Target, the regulatory protein RecX from Legionellaceae (possibly a single domain of it): MNHLLEVAIKLLSERHHTEHELRQQLEKSFSNHLEIDKVIESTINRLKELHLLNDDHTAETLAASYVHKGNRFITQVLRQKGISNEAIHQALQRVGDEYSRALDEARRKMRGMSSESSEQKKTRLYRFLSGRSFSFDTIKQVCNTLIEQGLLDSSGESKETLEF

Starting design, an 80-residue minibinder: SLSLKEQVELIEEELEAAEKGEIEKVFEIGKKVAEANPELRELVKERKENFKDSPEGRDYIRRKILYELALVKLAEEAEQ

Structure prediction before any mutation:
Amino acid sequence: MNHLLEVAIKLLSERHHTEHELRQQLEKSFSNHLEIDKVIESTINRLKELHLLNDDHTAETLAASYVHKGNRFITQVLRQKGISNEAIHQALQRVGDEYSRALDEARRKMRGMSSESSEQKKTRLYRFLSGRSFSFDTIKQVCNTLIEQGLLDSSGESKETLEF
Amino acid sequence: SLSLKEQVELIEEELEAAEKGEIEKVFEIGKKVAEANPELRELVKERKENFKDSPEGRDYIRRKILYELALVKLAEEAEQ
């Protein structure tokens, strides 16, 4: 077992890495080696054979830890880690659609708002969901669903807050 | 004592139990792994002590089992 492979296996045991992240760490640690690109490629392939490196699984695991965040946030985090667009789309499919996740978060947040007016609830829900990077269209859908369910009033006075 | 091939099979069974969430079975098999391979004894002990029954803890123990599987597979390969 070569030294590079041993280092890589240890890194993966401590936390998830994407292929991109691991490649960067190995390149940094061994940057002065003449054939480093070949050794890194061999190491990456070996790790995939051992099932220690799997970007699809890493993307799914990371996305699942952010189910309380909008798709834009999850996508941005995964892209920054070098996950392919295909793996990102698969991970987003597995965490569930953004509307359903946002509706769940909104219902949890509303349990603490029983004494507030509908207008106060709408304002707080907008800020709450927006702060978690749910899209405006998603937030509008969530508010519409809560109105249909009788948890929010459809009426509201015009105010300086943003409209849903 | 178990051959390295038999140890790989044992750890693969442990991994399957972990993926199914059968944590008591994971600990049961882990004890057998530590008995079969003294070099893994401290690793098995550590992951049991650090385990917490949460999504993060189940991911942690799966990663550690995979690490141990890789070590034994590579040791088996080196004997060839």
């Amino acid at each position: 077992m070569n030294h590079l492979l041993e280092v890589a296996i240890k890194l993966l045991s401590e936390r998830h890495h994407t292929e991109h992240e691991l490649r960067q760490q190995l390149e940094k640690s061994f940057s002065n080696h003449l054939e480093i690109d070949k050794v890194i490629e061999s190491t990456i392939n070996r790790l995939k054979e051992l099932h220690l490196l799997n970007d699809d699984h890493t993307a799914e695991t990371l996305a699942a830890s952010y189910v309380h965040k909008g798709n834009r946030f999850i996508t941005q985090v995964l892209r920054q880690k070098g996950i392919s667009n295909e793996a990102i789309h698969q991970a987003l499919q597995r965490v569930g659609d953004e509307y359903s996740r946002a509706l769940d978060e909104a219902r949890r947040k509303m349990r603490g708002m029983s004494s507030e007016s509908s207008e106060q609830k709408k304002t707080r829900l907008y800020r709450f969901l927006s702060g978690r990077s749910f899209s405006f269209d998603t937030i509008k859908q969530v508010c519409n669903t809560l109105i249909e369910q009788g948890l929010l009033d459809s009426s509201g006075e015009s105010k300086e807050t943003l409209e849903f | 004592s178990l051959s390295l091939k038999e140890q790989v099979e044992l750890i693969e069974e442990e991994l399957e139990a972990a993926e199914k969430g059968e944590i008591e079975k994971v600990f049961e098999i882990g004890k057998k792994v530590a008995e079969a391979n003294p070099e893994l004894r401290e690793l098995v002990k550590e992951r049991k002590e650090n385990f917490k029954d949460s999504p993060e803890g189940r991911d942690y123990i799966r990663r550690k089992i995979l690490y141990e599987l890789a070590l034994v597979k590579l040791a088996e390969e080196a004997e060839q």

The site combines a helical face of the target, including L5, I9, S13, E14, R46, L50 and H57, with the loop residues M1, R15, H16 and L52. The binder meets it through its fourth helix. At one end, binder D59 and R62 hydrogen-bond to target H16 and H57, while binder R63 and K64 reach the target backbone around S13. Further along, binder L66, Y67, K73 and L74 cover largely nonpolar surface, and binder E77 forms a salt bridge with target R46.

Every structure and effect described here is computed, and none rests on a binding measurement. Each mutant is compared with the parent sequence, meaning the best design up to that point, and all mutations are in the binder.

## Mutant 1: K32->A

K32->A leaves predicted affinity essentially unchanged. Position 32 lies in the binder's second helix, where neither lysine nor alanine makes lasting contact with the target. Binder D59 loses its packing against target H16, with no evident cost. The parent sequence is retained.

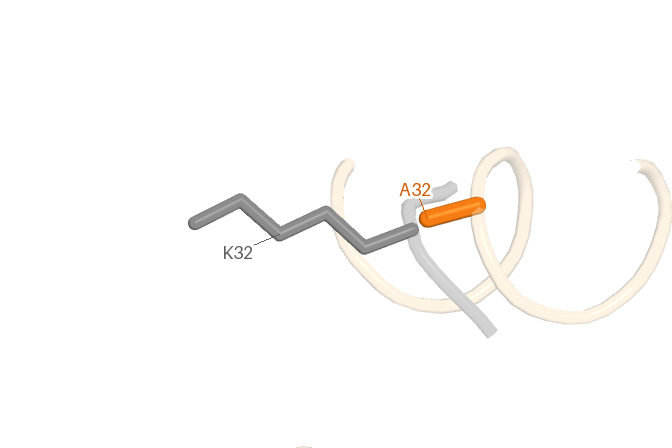
K32->A, with no target residue near enough to draw; in the close-ups the old side chain is gray, the new one orange and target residues blue. Each close-up shows one of several predicted models, with close polar atoms joined by dashes; only those that persist from model to model count as bonds in the text.

## Mutant 2: A78->E

With A78->E, the modelled interface neither improves nor deteriorates appreciably. The alanine, near the end of the fourth helix, has no persistent partner, and the longer glutamate only grazes target N2. Such a marginal contact seems to add little, and the mutation is not kept.

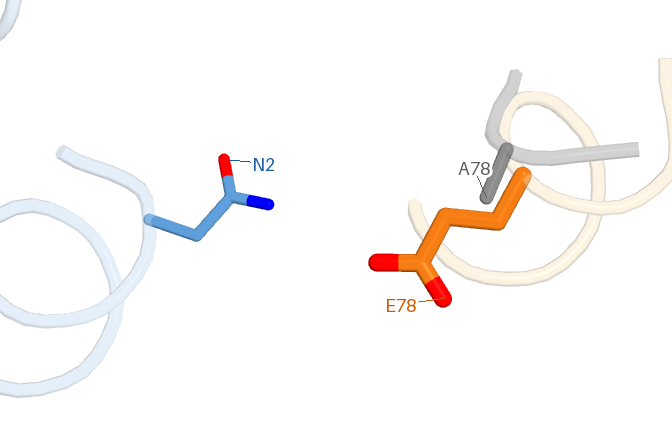
A78->E beside target N2.

## Mutant 3: K64->Q

The K64->Q mutant is predicted to bind more weakly. In the parent sequence, the lysine donates a hydrogen bond to the backbone of target S13. Glutamine can also donate hydrogen bonds, but it is shorter and uncharged, so it may be a poorer partner for a backbone carbonyl next to the acidic target E14. This remains an inference, since the mutant cannot be placed reliably on the target. K64 stays.

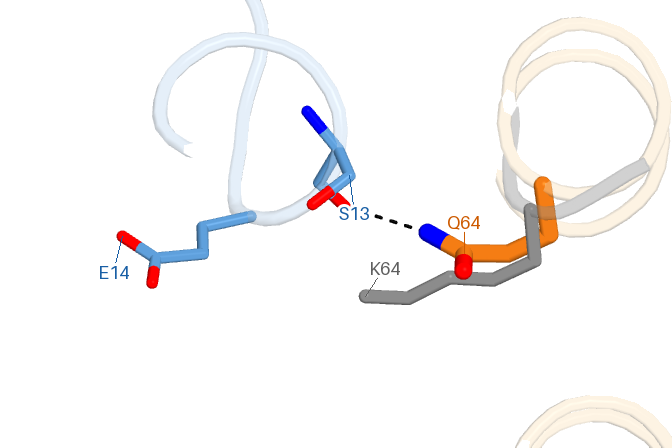
K64->Q with target S13 and E14.

## Mutant 4: E77->K

E77->K is predicted to destabilize the complex. The glutamate forms a salt bridge with target R46, and lysine would bring a positive charge toward that arginine. No dependable binding geometry emerges for the mutant, but replacing attraction with repulsion is a plausible cause. The parent sequence stands.

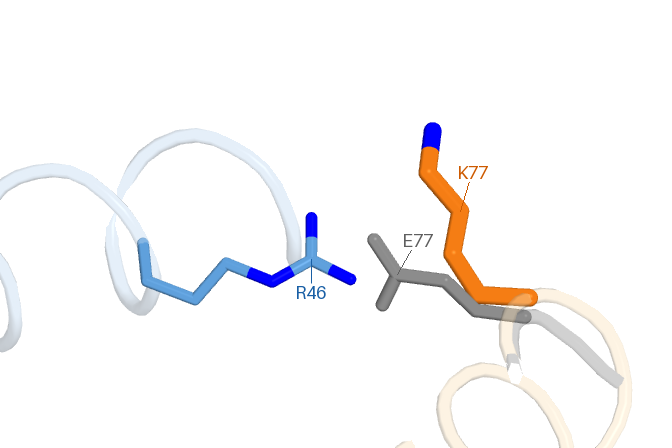
E77->K opposite target R46.

## Mutant 5: Y67->L and A70->I

When Y67->L and A70->I are combined, predicted affinity decreases sharply. Binder Y67 lies against target I9, K10 and S13, while binder A70, a helical turn away, just brushes target L50 and L52. Branched aliphatic side chains might seem suited to these largely nonpolar neighbours, yet the model finds no convincing arrangement. Their shapes may not fit the space between the helices, although neither mutation can be blamed separately. Both are discarded.

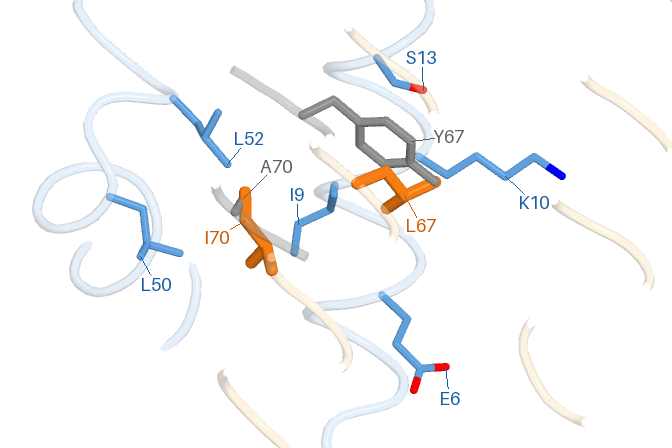
Y67->L and A70->I among target E6, I9, K10, S13, L50 and L52.

## Mutant 6: K64->W

For K64->W, the modelled interface deteriorates severely. A rigid indole replaces the flexible, charged side chain that reaches the backbone of target S13, and the binder's position becomes uncertain. The ring is probably hard to accommodate at this polar spot, and it cannot supply the lysine's charge. The lysine is retained.

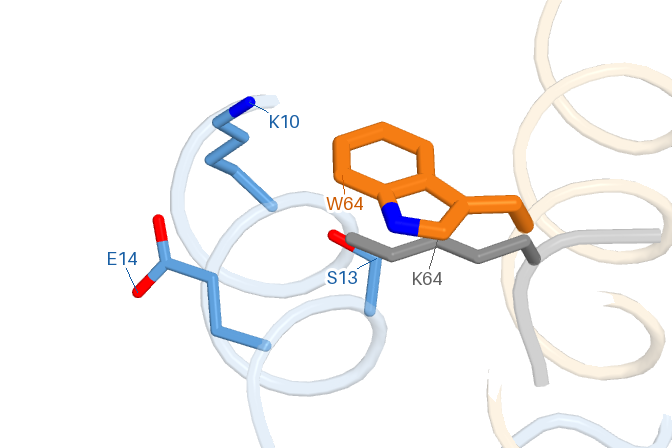
K64->W near target K10, S13 and E14.

## Mutant 7: Y67->A

The Y67->A mutant is predicted to bind much more tightly. Tyrosine spans target I9, K10 and S13, whereas alanine rests against S13 alone. Its neighbours gain contacts, however: binder K64 now lies against target S13, and binder L71 against target I9.

The likely reading is that the ring holds the two helices apart, and that a methyl group lets them settle together. A residue with many contacts of its own can still obstruct the rest of an interface. This mutant becomes the parent sequence.

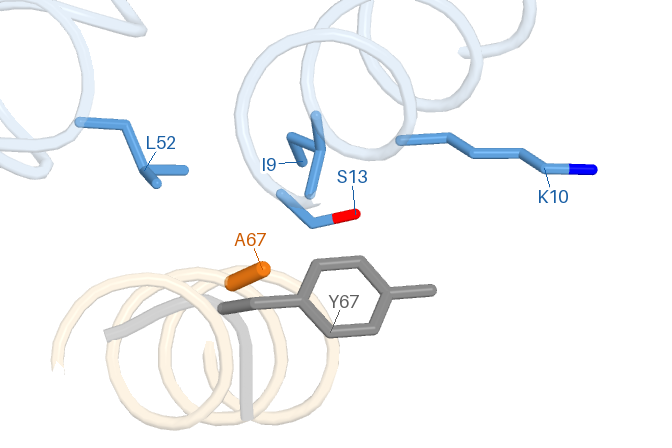
Y67->A with target I9, K10, S13 and L52.

## Mutant 8: L71->Q and E77->Q

Together, L71->Q and E77->Q have no clear effect on predicted affinity. At binder position 71, the leucine's packing against target I9 dwindles to a glancing contact. At position 77, the salt bridge to target R46 becomes a neutral hydrogen bond. Given the earlier lysine result, position 77 appears to need a partner compatible with arginine more than a full negative charge, though the two glutamines could mask each other's effects. Neither is carried forward.

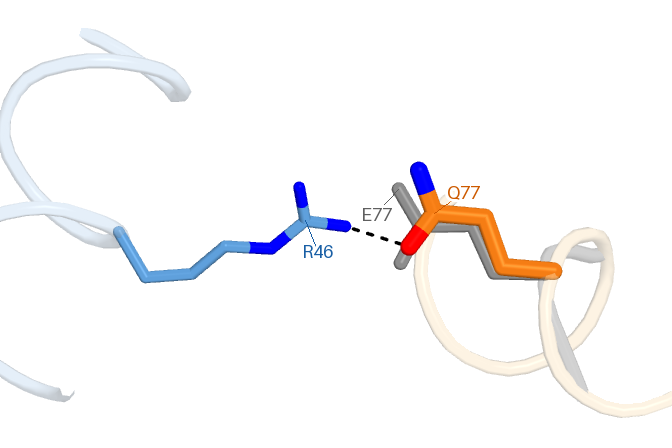
E77->Q, one of the two mutations, with target R46.

## Mutant 9: R63->I and A67->N

The pair R63->I and A67->N is predicted to destabilize the complex greatly. Binder R63 runs along target L12, R15 and H16 and hydrogen-bonds to the backbone of S13, a bond the isoleucine side chain cannot make. Asparagine adds bulk and polarity where binder A67 meets target S13. Either change could be responsible, and the mutant has no trustworthy docking arrangement to distinguish them. The parent sequence is unchanged.

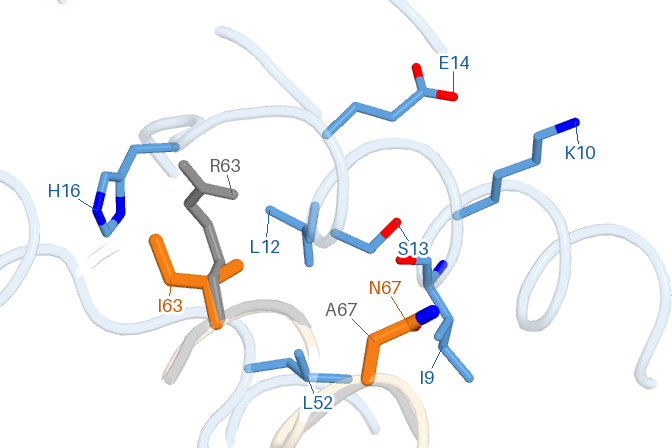
R63->I and A67->N, laid onto the parent sequence's pose, with target I9, K10, L12, S13, E14, H16 and L52.

## Mutant 10: K64->S

Predicted affinity decreases with K64->S. The lysine lies along target S13, but serine makes no sustained contact with the target. Binder A67 also loses its contact with S13, and a new hydrogen bond from binder R63 to the backbone of target L12 does not make up the difference. Shortening a side chain helps at position 67, but position 64 seems to need its reach. K64 is kept.

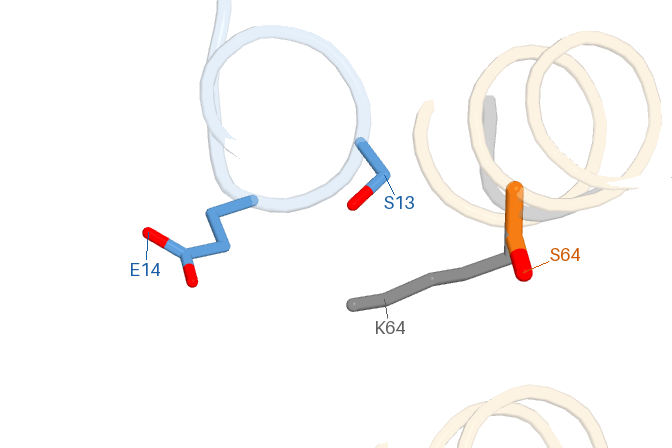
K64->S beside target S13 and E14.

## Mutant 11: R62->M

The R62->M mutant is predicted to bind about as well as the parent sequence. The arginine rests against target H57, and methionine gives up that contact without finding another. This interaction near the edge of the site therefore appears to contribute little. With nothing gained, R62 remains.

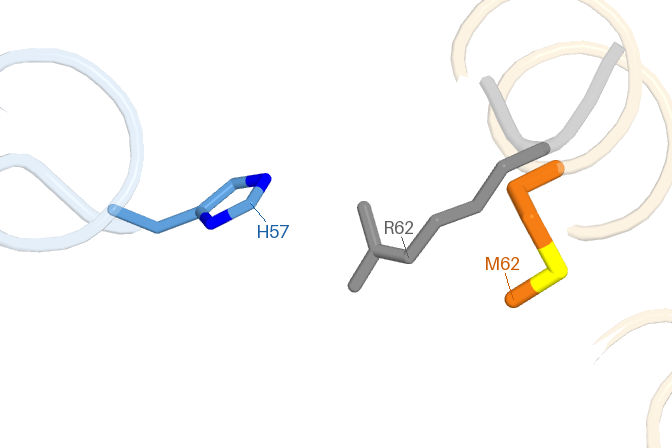
R62->M next to target H57.

## Mutant 12: A67->F

A67->F causes a large decrease in predicted affinity. Phenylalanine touches target I9 as well as S13, more than alanine does. Meanwhile, binder K64 loses its contact with target S13, and binder A70 and L71 both lose theirs with target I9. This largely reverses the effect of removing the tyrosine, suggesting that the obstacle is the ring's bulk and not the tyrosine's hydroxyl group. A67 is retained.

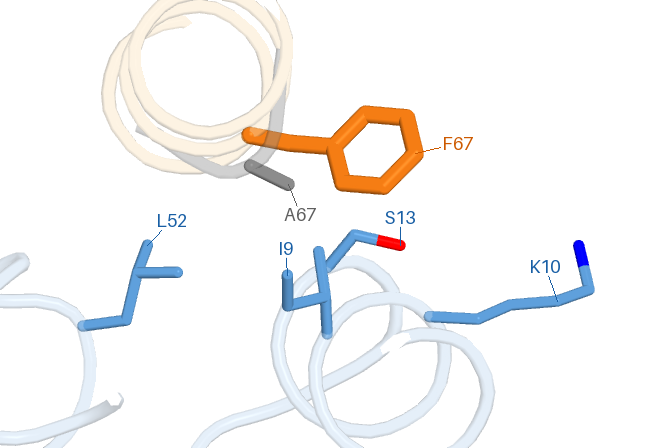
A67->F with target I9, K10, S13 and L52.

## Mutant 13: A67->K

The modelled interface deteriorates markedly with A67->K. Alanine's close contact with target S13 gives way to a complex whose geometry cannot be assigned with confidence. Lysine is flexible, but it would still bring a long side chain, and a charge, into a space that seems to suit only a small residue. The mutation is dropped.

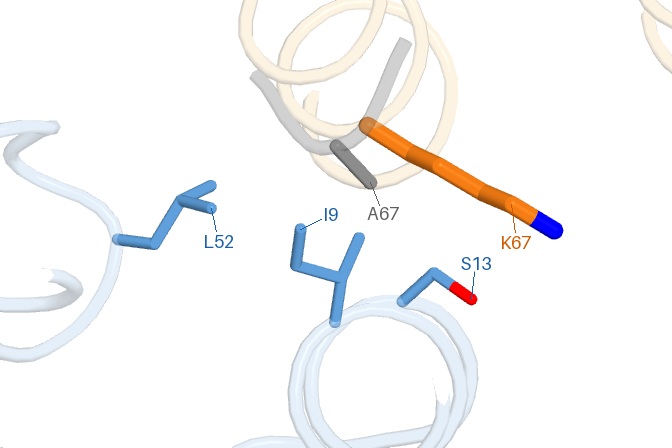
A67->K among target I9, S13 and L52.

## Mutant 14: R63->K and L66->R

Carrying both R63->K and L66->R, the binder is predicted to bind far more weakly. Lysine preserves the charge of R63 but lacks the flat guanidinium group, with its several hydrogen-bond donors, that the parent sequence presents around target L12, S13, R15 and H16. At binder position 66, a charged side chain replaces a leucine that contacts target L52. Both changes are plausible liabilities, but the mutant has no well-defined placement and their shares are unknown. Neither is adopted.

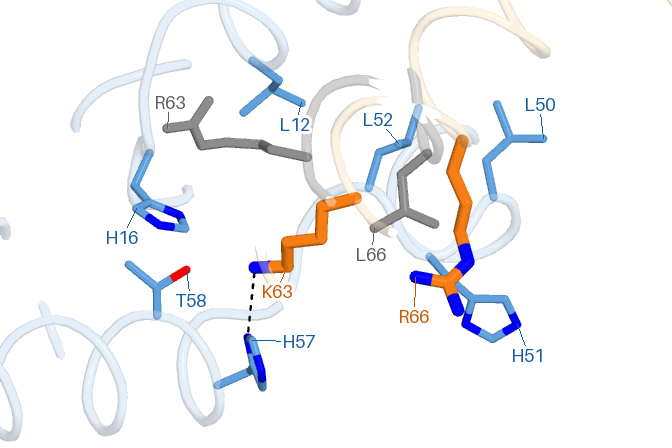
R63->K and L66->R with target L12, H16, L50, H51, L52, H57 and T58.

## Mutant 15: L74->I and A78->E

The combination of L74->I and A78->E is predicted to stabilize the complex. In the parent sequence, binder L74 contacts only target L5, whereas isoleucine reaches M1, L5 and L50. The new glutamate hydrogen-bonds to the backbone of target M1, where alanine had no partner. Binder L71 also gains contact with target M1, although binder A70 loses contact with target I9.

The pair seems to engage the target's N-terminus through both nonpolar packing and a polar anchor. A78->E alone made no difference earlier, but that was with Y67 present, and L74->I is never tested alone, so the gain belongs to the pair. Both mutations enter the parent sequence.

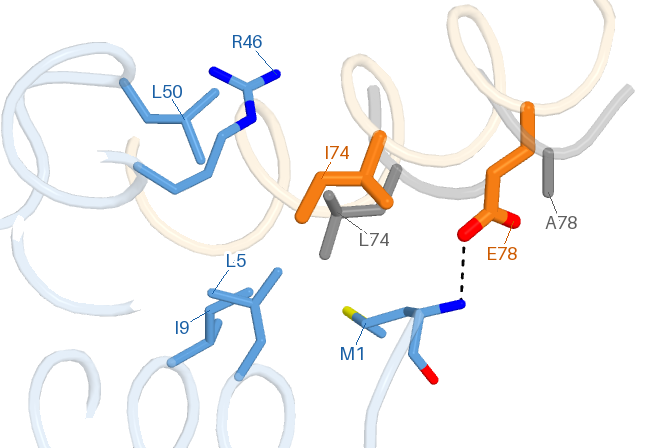
L74->I and A78->E with target M1, L5, I9, R46 and L50.

## Mutant 16: K64->L

With K64->L, predicted affinity decreases steeply. Leucine still lies against target S13 but cannot make the lysine's hydrogen bond to its backbone. Binder A67 loses contact with S13, and binder R63 exchanges its hydrogen bonds to the backbone of target S13 and E14 for bonds to H16 and the backbone of L12. Nonpolar contact alone seems insufficient to hold this segment in place. K64 stays.

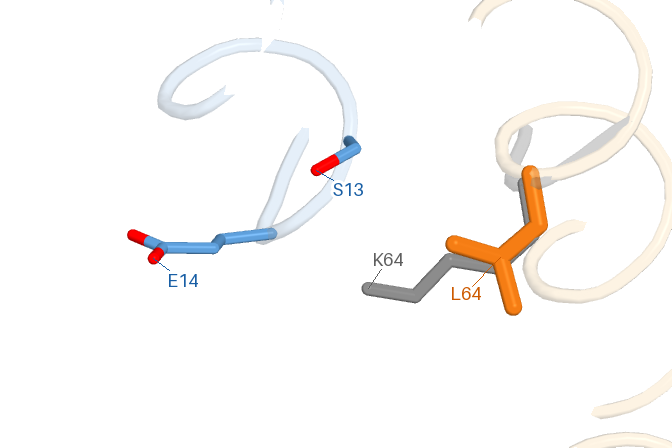
K64->L with target S13 and E14.

## What the target wants from a binder

The best design overall carries Y67->A, L74->I and A78->E: SLSLKEQVELIEEELEAAEKGEIEKVFEIGKKVAEANPELRELVKERKENFKDSPEGRDYIRRKILAELALVKIAEEEEQ

It is predicted to bind much more tightly than the starting design, and its interface is modelled with confidence.

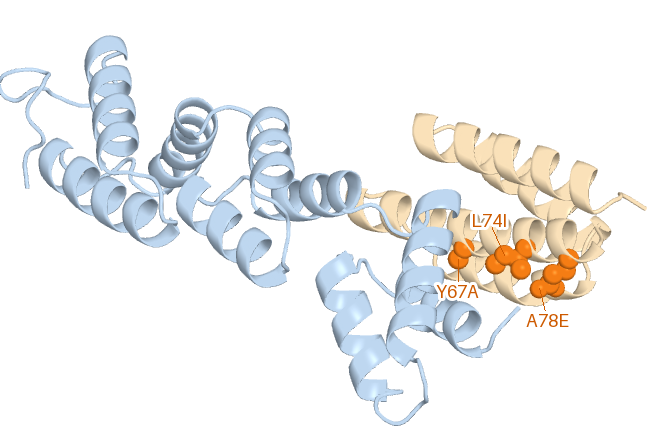
The whole final complex, with the target pale blue, the binder pale orange and the side chains that differ from the start as orange spheres.

The predictions favor a helix that lies close against target I9 and S13, with a small side chain at binder position 67. Alanine there gives the largest gain, and aromatic rings or lysine should be avoided. Beside it, the target backbone at S13 and E14 suits long, positively charged hydrogen-bond donors. Lysine outperforms glutamine, serine, leucine and tryptophan at binder position 64, and R63 is worth preserving, though it is only ever changed alongside another residue.

Further along, the favored design covers target M1, L5, I9, L50 and L52 with binder L66, A70, L71 and I74, and pairs I74 with E78, which bonds to the target's N-terminal backbone. Enlarging A70 or charging L66 appears risky, on the evidence of double mutants only. Opposite target R46, binder position 77 suits glutamate and seems to tolerate glutamine, but lysine is disfavored. Binder positions 32 and 62 accept the substitutions tried with little predicted effect.